The target is a sulfurtransferase TusA family protein from a Deltaproteobacteria bacterium.

Target sequence: MSNSSPSSLPPTSWSPGDESLDLTGETCPFTFVRTRIALEALPIGGVLRVIVDHEPAVRNIPRSAREWGQEVLAVTVLAEQRWAIDLVRLVR

Starting nanobody, numbered sequentially along the chain: QVQLVESGGGLVQPGGSLRLSCAASGSTFGILIQGWYRQAPGEQRESVASMHRDGDTFYADSVKGRFTISRDNAKNTVALQMNSLKPEDTAVYYCHAIRRVRGGAEIYWGQGTQVTVSS

Folding the sequences together gives this model.
């Protein structure tokens, strides 16, 4: 917080003040079911980071979120077999 | 705040082409995504195409191969080239932008531009 300003660095897709959901150990389709529930709990403009270790979810969550009308801000490799998927709620 | 100005809509015959443009102005630092949604009468607003700041693009299946989103050198302006238009593409097209802020994201929408594909 104190290190950022509107005119300095490019924004990141996710920051510690945003919501996160740890889905390590989950498999499809439950990874998206839980993602949807969490994202629906946020207001429009809410940002959610979903952490997965199930590789098919890295493609399935972004695809399903966009089909639903929401948007994917980034997919980031955190470690071997661990990814972050950053989502934003665009529509109800 | 961010202002979005769309242009380029109109009436065109099936098989024709249109090019939409969307310019973002104002507090544009922090825009991660610009893109297009559309809404036909009686239907939900649906995603059409988006352009991420890093250049990645995404398209709805219904428009893949026919529509192309592009960004000109003024990073905050995107265009949508719509080729091989069909009557089912008839809708109000909305430009949108997603700006990252503390605690979330701000979502901006243009006022919309009508695209009508009719013989």
């Amino acid at each position: 917080m104190s290190n950022s300003s509107p005119s300095s660095l490019p924004p990141t897709s996710w920051s510690p003040g945003d919501e996160s959901l740890d889905l390590t150990g989950e498999t499809c389709p439950f990874t998206f079911v839980r993602t949807r529930i969490a994202l629906e709990a946020l207001p429009i403009g809410g940002v959610l980071r979903v952490i997965v270790d199930h590789e098919p979810a890295v493609r399935n969550i972004p695809r399903s979120a966009r089909e639903w009308g929401q948007e994917v801000l980034a997919v980031t490799v955190l470690a071997e077999q661990r990814w972050a998927i950053d989502l934003v709620r665009l529509v109800r | 705040q961010v202002q979005l100005v769309e242009s380029g809509g109109g009436l065109v015959q099936p098989g024709g082409s249109l090019r939409l443009s969307c310019a973002a102005s104002g507090s544009t630092f922090g825009i991660l995504i610009q893109g297009w949604y559309r809404q036909a009468p009686g239907e939900q607003r649906e995603s059409v195409a988006s352009m991420h700041r890093d250049g990645d693009t995404f398209y709805a299946d219904s428009v893949k191969g026919r529509f192309t989103i592009s960004r000109d050198n003024a990073k905050n302006t995107v265009a949508l080239q719509m080729n091989s238009l069909k009557p089912e593409d008839t809708a109000v097209y909305y430009c949108h932008a997603i700006r990252r802020v503390r605690g979330g994201a701000e979502i901006y929408w243009g006022q919309g531009t009508q695209v009508t594909v009719s013989s």

All structures here, and all verdicts on whether binding rises, falls or holds, are computed rather than measured.

The first mutant is Ser50Gly + Arg53Asp + Phe58Leu, all in CDR2. Ser50 hydrogen-bonds to target Glu71, Arg53 meets target Pro10 and Pro11, and Phe58 rests against target Arg66. It comes out far behind in the prediction, with no reliable docking. Removing a hydroxyl, a long cation and an aromatic ring together probably strips away too much.

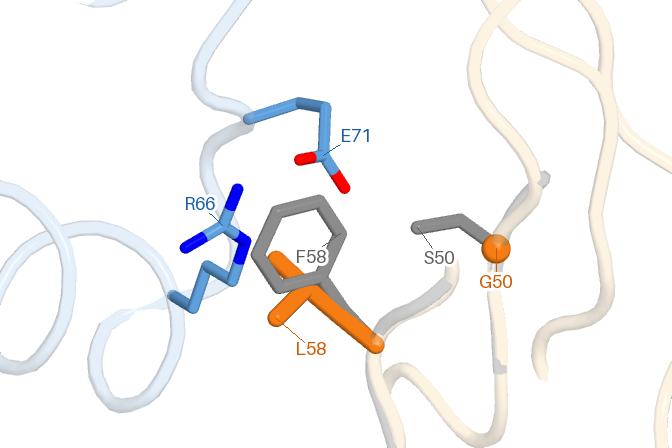
Phe58Leu and Ser50Gly, overlaid on the earlier pose near target Arg66 and Glu71, with old side chains gray, new ones orange and target residues blue. Dashes in these pictures mark polar contacts in a single prediction; the text goes by what most predictions agree on, which may be fewer bonds.

In Gly30Arg + Ile98Phe + Ile107Tyr, the CDR1 glycine only grazes target Pro11. In CDR3, Ile98 touches target Glu71, Leu73, Val88 and Leu90, and Ile107 touches target Ile44, Gly45 and Leu90. The mutant underperforms badly in silico and finds no convincing pose. Aromatic rings may be too bulky for this largely hydrophobic surface.

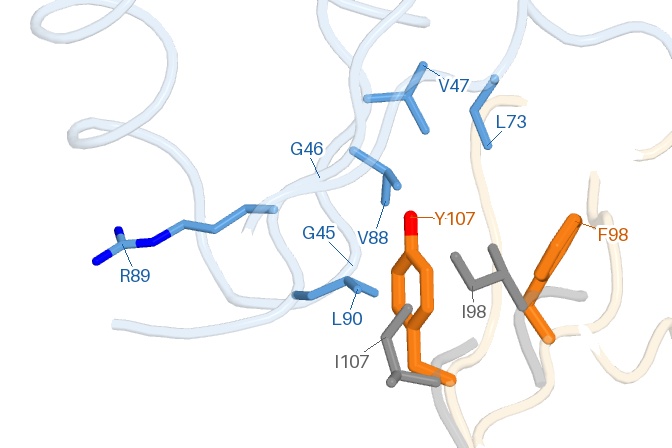
Ile107Tyr and Ile98Phe, overlaid on the earlier pose near target Gly45, Leu73, Val88 and Leu90.

Phe29Leu + Arg100Lys alters two neighbors of target Pro11. Arg100, in CDR3, also contacts target Val47, bonds to the backbone of Thr12 and Ser13, and forms a salt bridge with Asp18. This better predicted binder becomes the working design. Leu29 makes no lasting contact, while Lys100 keeps the bridge, touches target Trp14 and hydrogen-bonds to Ser15. The backbones of binder Gly103 and Gly104 now bond to target Ser15 and Asp18, respectively, suggesting that the slimmer cation lets CDR3 settle closer.

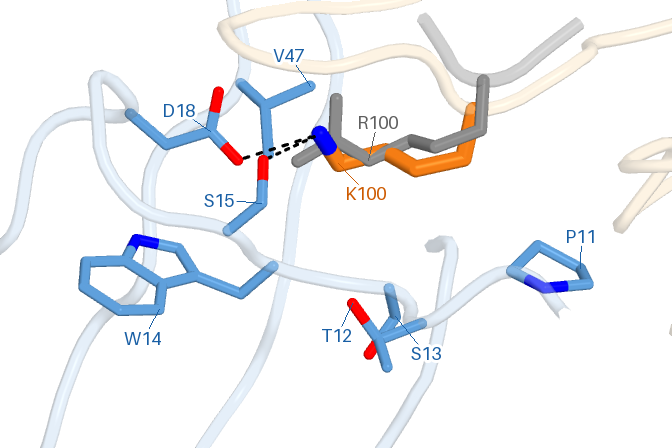
Arg100Lys among target Pro11 to Ser15, Asp18 and Val47.

His52Trp + Phe58Asp replaces two CDR2 partners of target Arg66; His52 hydrogen-bonds to it and to the target's Leu73 backbone. The prediction puts this mutant far behind, without a credible pose. Tryptophan may not fit, and aspartate, although complementary in charge, offers the arginine little nonpolar surface.

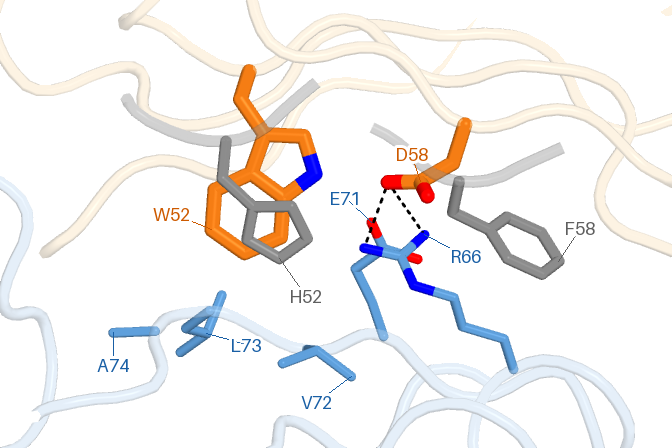
His52Trp and Phe58Asp beside target Arg66, Glu71 and Leu73.

Leu29Phe + Leu32Asn + Lys100Arg reverses both retained changes and replaces a CDR1 leucine lying against target Pro11 and Ser13. It is a poorer predicted binder. Phe29 reaches target Leu9 and Asn32 bonds to the target's Thr12 backbone. Arg100 keeps the salt bridge but lacks lysine's bond to target Ser15, which may explain the decline.

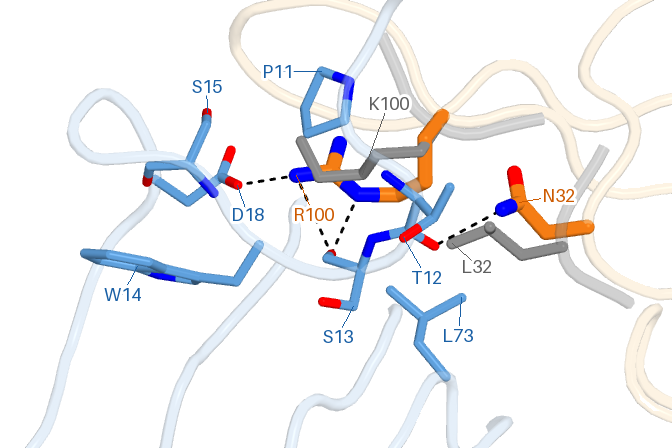
Lys100Arg and Leu32Asn near target Pro11 to Ser15 and Asp18.

Ile98Arg + Val101Tyr + Gly103Tyr lies wholly in CDR3. Ile98 covers target Leu73, Val88 and Leu90, Val101 brushes target Ser15, and Gly103 bonds to that serine through its backbone. In silico the mutant underperforms severely, and its placement is uncertain. A charge on the hydrophobic patch is a plausible cause, as is crowding by the tyrosines.

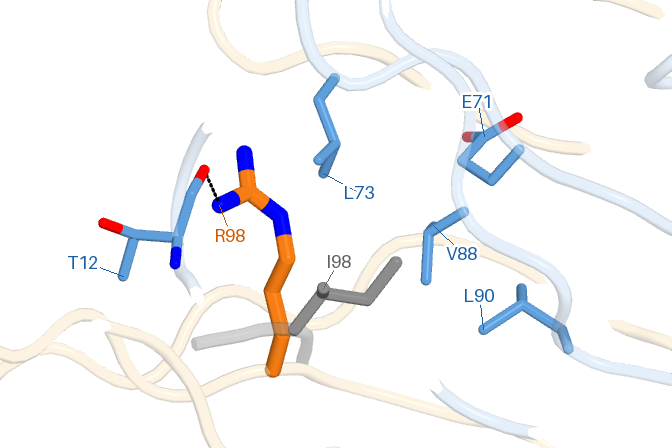
Ile98Arg facing target Glu71, Leu73, Val88 and Leu90.

Leu29His + Ile33His + Ile98Phe changes one residue without a stable contact and two isoleucines that both touch target Glu71 and Leu73. The result is a much poorer predicted binder with no dependable pose. Phe98 recurs here, strengthening the suspicion that a ring fits badly, though the polar His33 could also contribute.

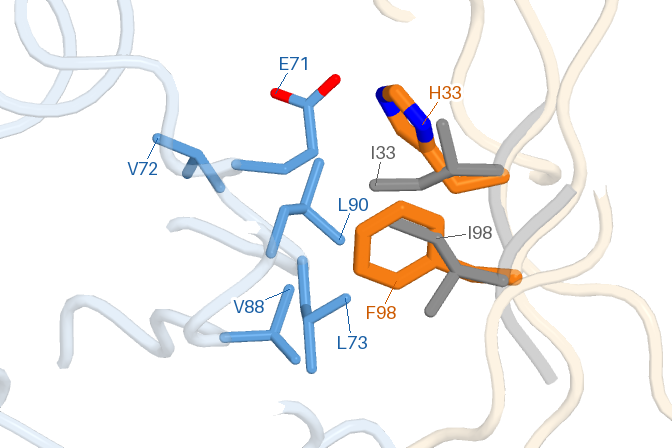
Ile98Phe and Ile33His, overlaid on the earlier pose near target Glu71, Leu73 and Leu90.

In Leu29Phe + His52Tyr + His96Val, Leu29 is away from the target, His52 bonds to target Arg66 and the Leu73 backbone, and His96 of CDR3 skims target Glu71 and Leu90. The mutant comes out ahead in the prediction and is carried forward. Tyr52 keeps the Arg66 bond, lies against target Leu73 and bonds to the Val72 backbone, while framework Tyr37 gains a bond to target Glu71. Neither Phe29 nor Val96 holds a contact, so tyrosine's longer reach is the likeliest contributor, although it is not isolated.

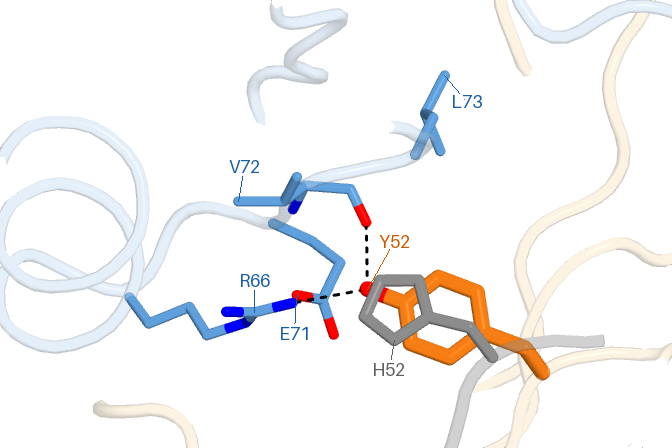
His52Tyr beside target Arg66, Glu71, Val72 and Leu73.

Ile33Pro + Arg102Ile replaces a CDR1 contact with target Glu71 and Leu73 and a CDR3 residue at the fringe of target Ser15. It underperforms in silico. Pro33 keeps both contacts and Ile102 stays peripheral, but binder Tyr52 no longer rests on target Leu73. Proline may distort the backbone enough to shift this neighbor.

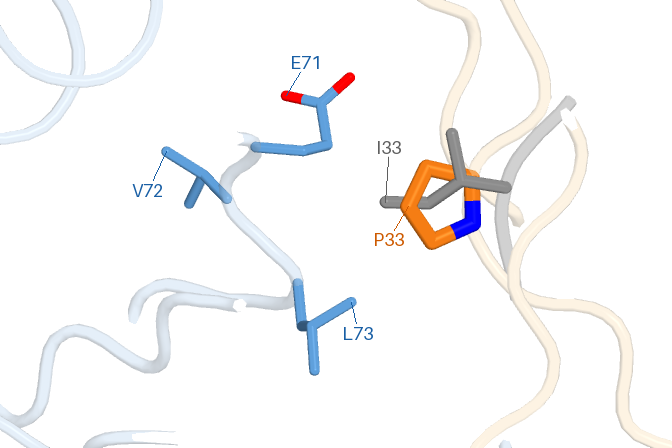
Ile33Pro next to target Glu71, Val72 and Leu73.

Thr28Ile + Leu32Asn + Val101Ile involves a CDR1 threonine with no persistent contact, a leucine against target Ser13 and a valine just reaching target Ser15. The mutant outperforms the working design in silico and replaces it. None of the new side chains touches the target more than lightly, so their contacts do not explain the gain. A small repositioning may, since framework Arg45 now forms a backbone bond with target Gly69 and framework Glu46 meets target Glu67.

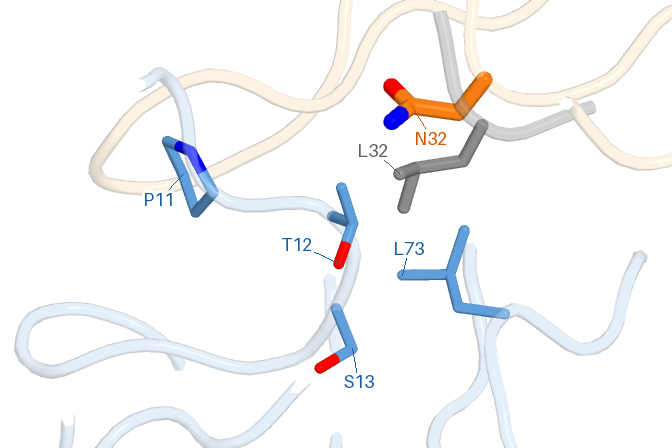
Leu32Asn near target Pro11, Thr12, Ser13 and Leu73.

Lys100Leu + Ile107Trp changes the lysine bonded to target Ser15 and Asp18 and the isoleucine set against target Ile44, Gly45 and Leu90. Predicted binding is far poorer, and no trustworthy complex emerges. Leucine can make neither polar bond, and tryptophan probably overfills the space at 107.

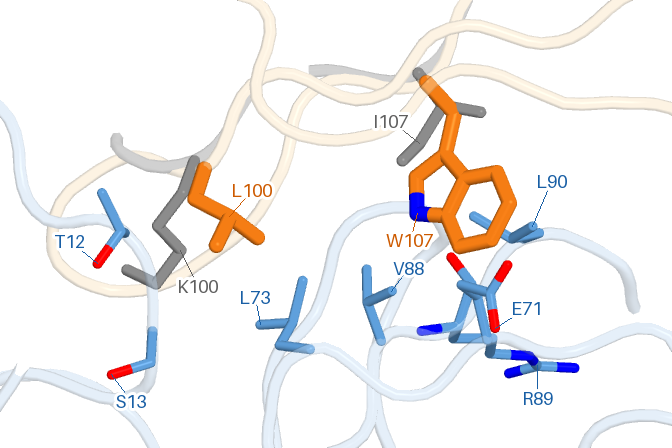
Lys100Leu and Ile107Trp, overlaid on the earlier pose near target Thr12, Ser13, Leu73 and Leu90.

Phe58Val + Lys100Tyr exchanges the ring on target Arg66 and the cation paired with target Asp18. It comes out behind in the prediction. Val58 still touches the arginine, and Tyr100 spreads over target Pro10, Pro11, Trp14 and Leu73. However, the salt bridge and binder Gly104's bond to target Asp18 both disappear, and the new packing apparently cannot compensate.

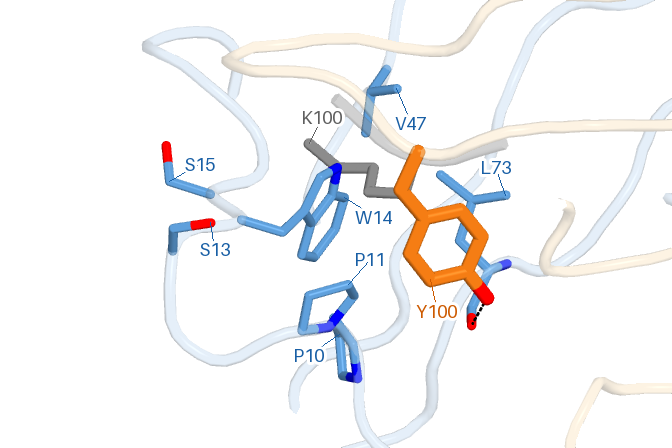
Lys100Tyr among target Pro10, Pro11, Trp14 and Leu73.

Tyr52Gln + Phe58Asp + Lys100Tyr removes both CDR2 rings at target Arg66, along with the lysine that bridges to target Asp18. The mutant falls far behind in the prediction. Asp58 does form a salt bridge with the arginine, and Tyr100 hydrogen-bonds to target Asp18 and the Ser13 to Ser15 backbone. Yet Gln52 makes only glancing contact, and binder Tyr37 and Arg45 lose their bonds to target Glu71 and Gly69. These losses seem to outweigh the new polar contacts.

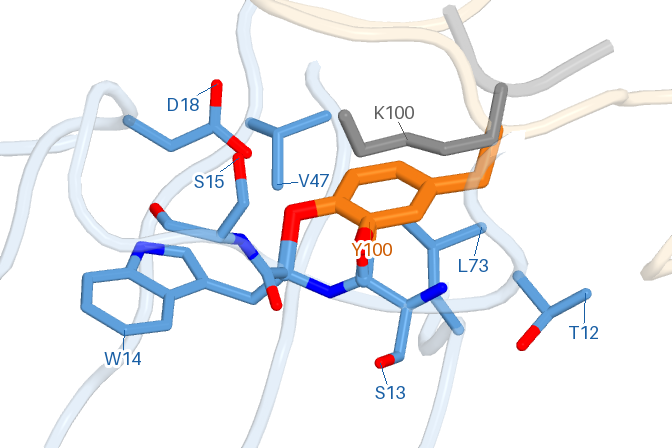
Lys100Tyr beside target Thr12 to Ser15, Asp18 and Val47.

Lys100Glu + Gly104Tyr alters two partners of target Asp18, one bound by its charge and one by its backbone. A poorer predicted binder results. Glu100 hydrogen-bonds to target Thr12 and Ser13, and Tyr104 lies against target Gly46. Neither engages the aspartate, which would be expected to repel a glutamate.

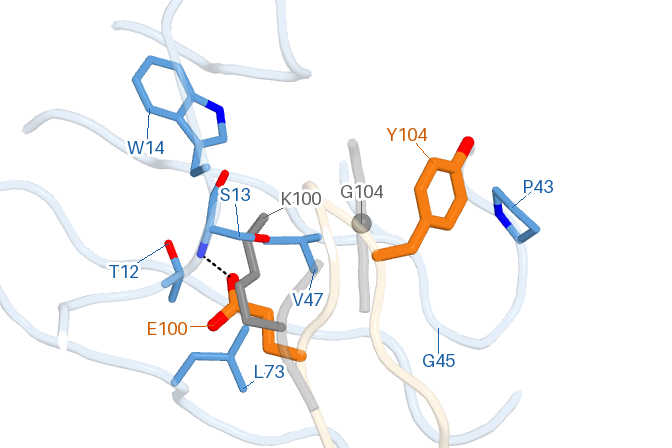
Lys100Glu and Gly104Tyr near target Thr12, Ser13, Gly45 and Val47.

In Ile33Val + Phe58Pro + Ile98Leu, the old residues touch, in turn, target Leu73, target Arg66, and target Glu71 and Leu90. The mutant is roughly level in the prediction and is not adopted. Val33 meets target Glu71, Pro58 stays on the arginine, and Leu98 adds target Leu73 and Val88, while binder Arg45 and Glu46 lose their contacts. Compact nonpolar replacements appear tolerable, and a ring as large as phenylalanine's is evidently dispensable at 58.

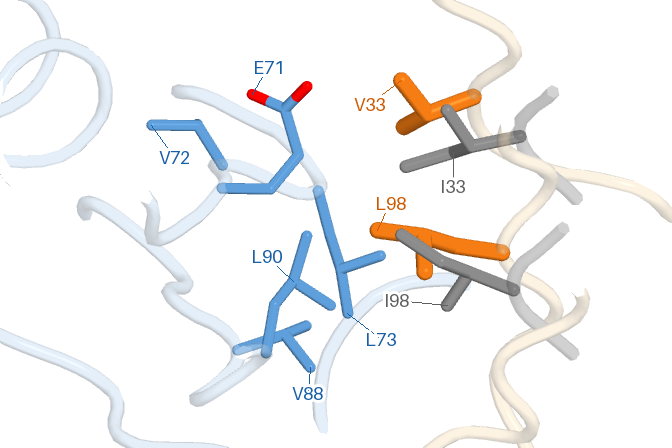
Ile98Leu and Ile33Val against target Glu71, Leu73, Val88 and Leu90.

Lys100Tyr + Gly104Tyr again changes the two residues holding target Asp18. It underperforms in silico. Tyr100 contacts target Thr12, Val47 and Leu73 without hydrogen bonds, and Tyr104 only skirts target Gly45 and Val47. Leaving the aspartate unpaired is the probable cost.

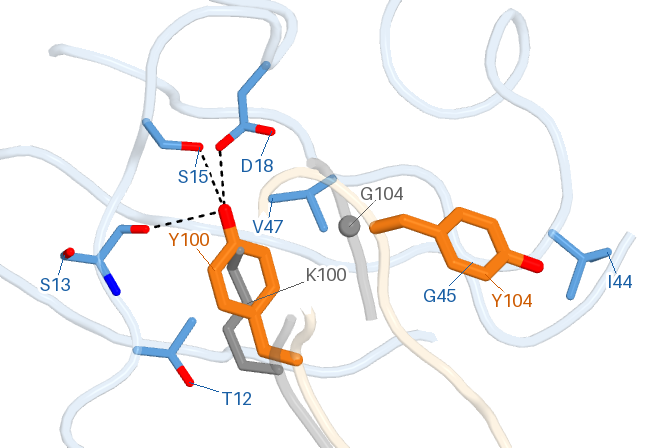
Lys100Tyr and Gly104Tyr near target Thr12, Asp18, Gly45 and Val47.

The best design overall carries Thr28Ile + Leu32Asn + His52Tyr + His96Val + Arg100Lys + Val101Ile. It is a far better predicted binder than the starting nanobody, and its interface is modelled with confidence.

Final sequence: QVQLVESGGGLVQPGGSLRLSCAASGSIFGINIQGWYRQAPGEQRESVASMYRDGDTFYADSVKGRFTISRDNAKNTVALQMNSLKPEDTAVYYCVAIRKIRGGAEIYWGQGTQVTVSS

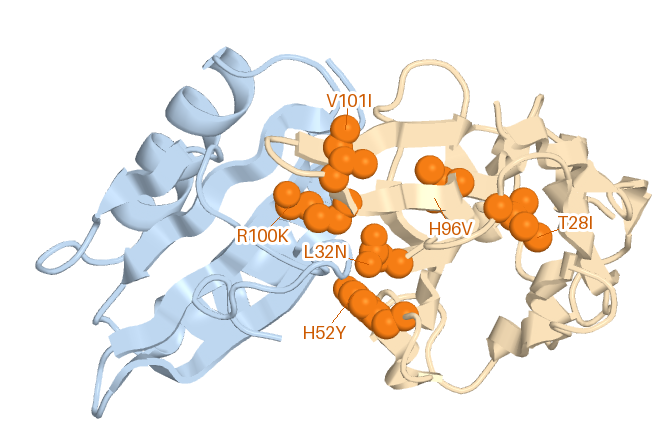
The final complex, with the target pale blue, the binder pale orange and side chains that differ from the start as orange spheres.

Although the changes were only tested in groups, the predictions favor a consistent pattern. Binder position 100 wants a cation, preferably lysine, to reach target Asp18 and Ser15, with Gly104 adding a backbone bond to the aspartate. Positions 98 and 107 suit branched aliphatic side chains around target Leu90, as does position 33 near target Glu71 and Leu73. Tyrosine is favored at 52, linking target Arg66 to the Val72 backbone, and position 58 suits a nonpolar surface against that arginine. Binder Tyr37 and Ser50 supply hydroxyls to target Glu71. The predictions disfavor aromatic rings at 98, 104 and 107, arginine at 98, tryptophan or glutamine at 52, aspartate at 58, and any loss of the positive charge at 100.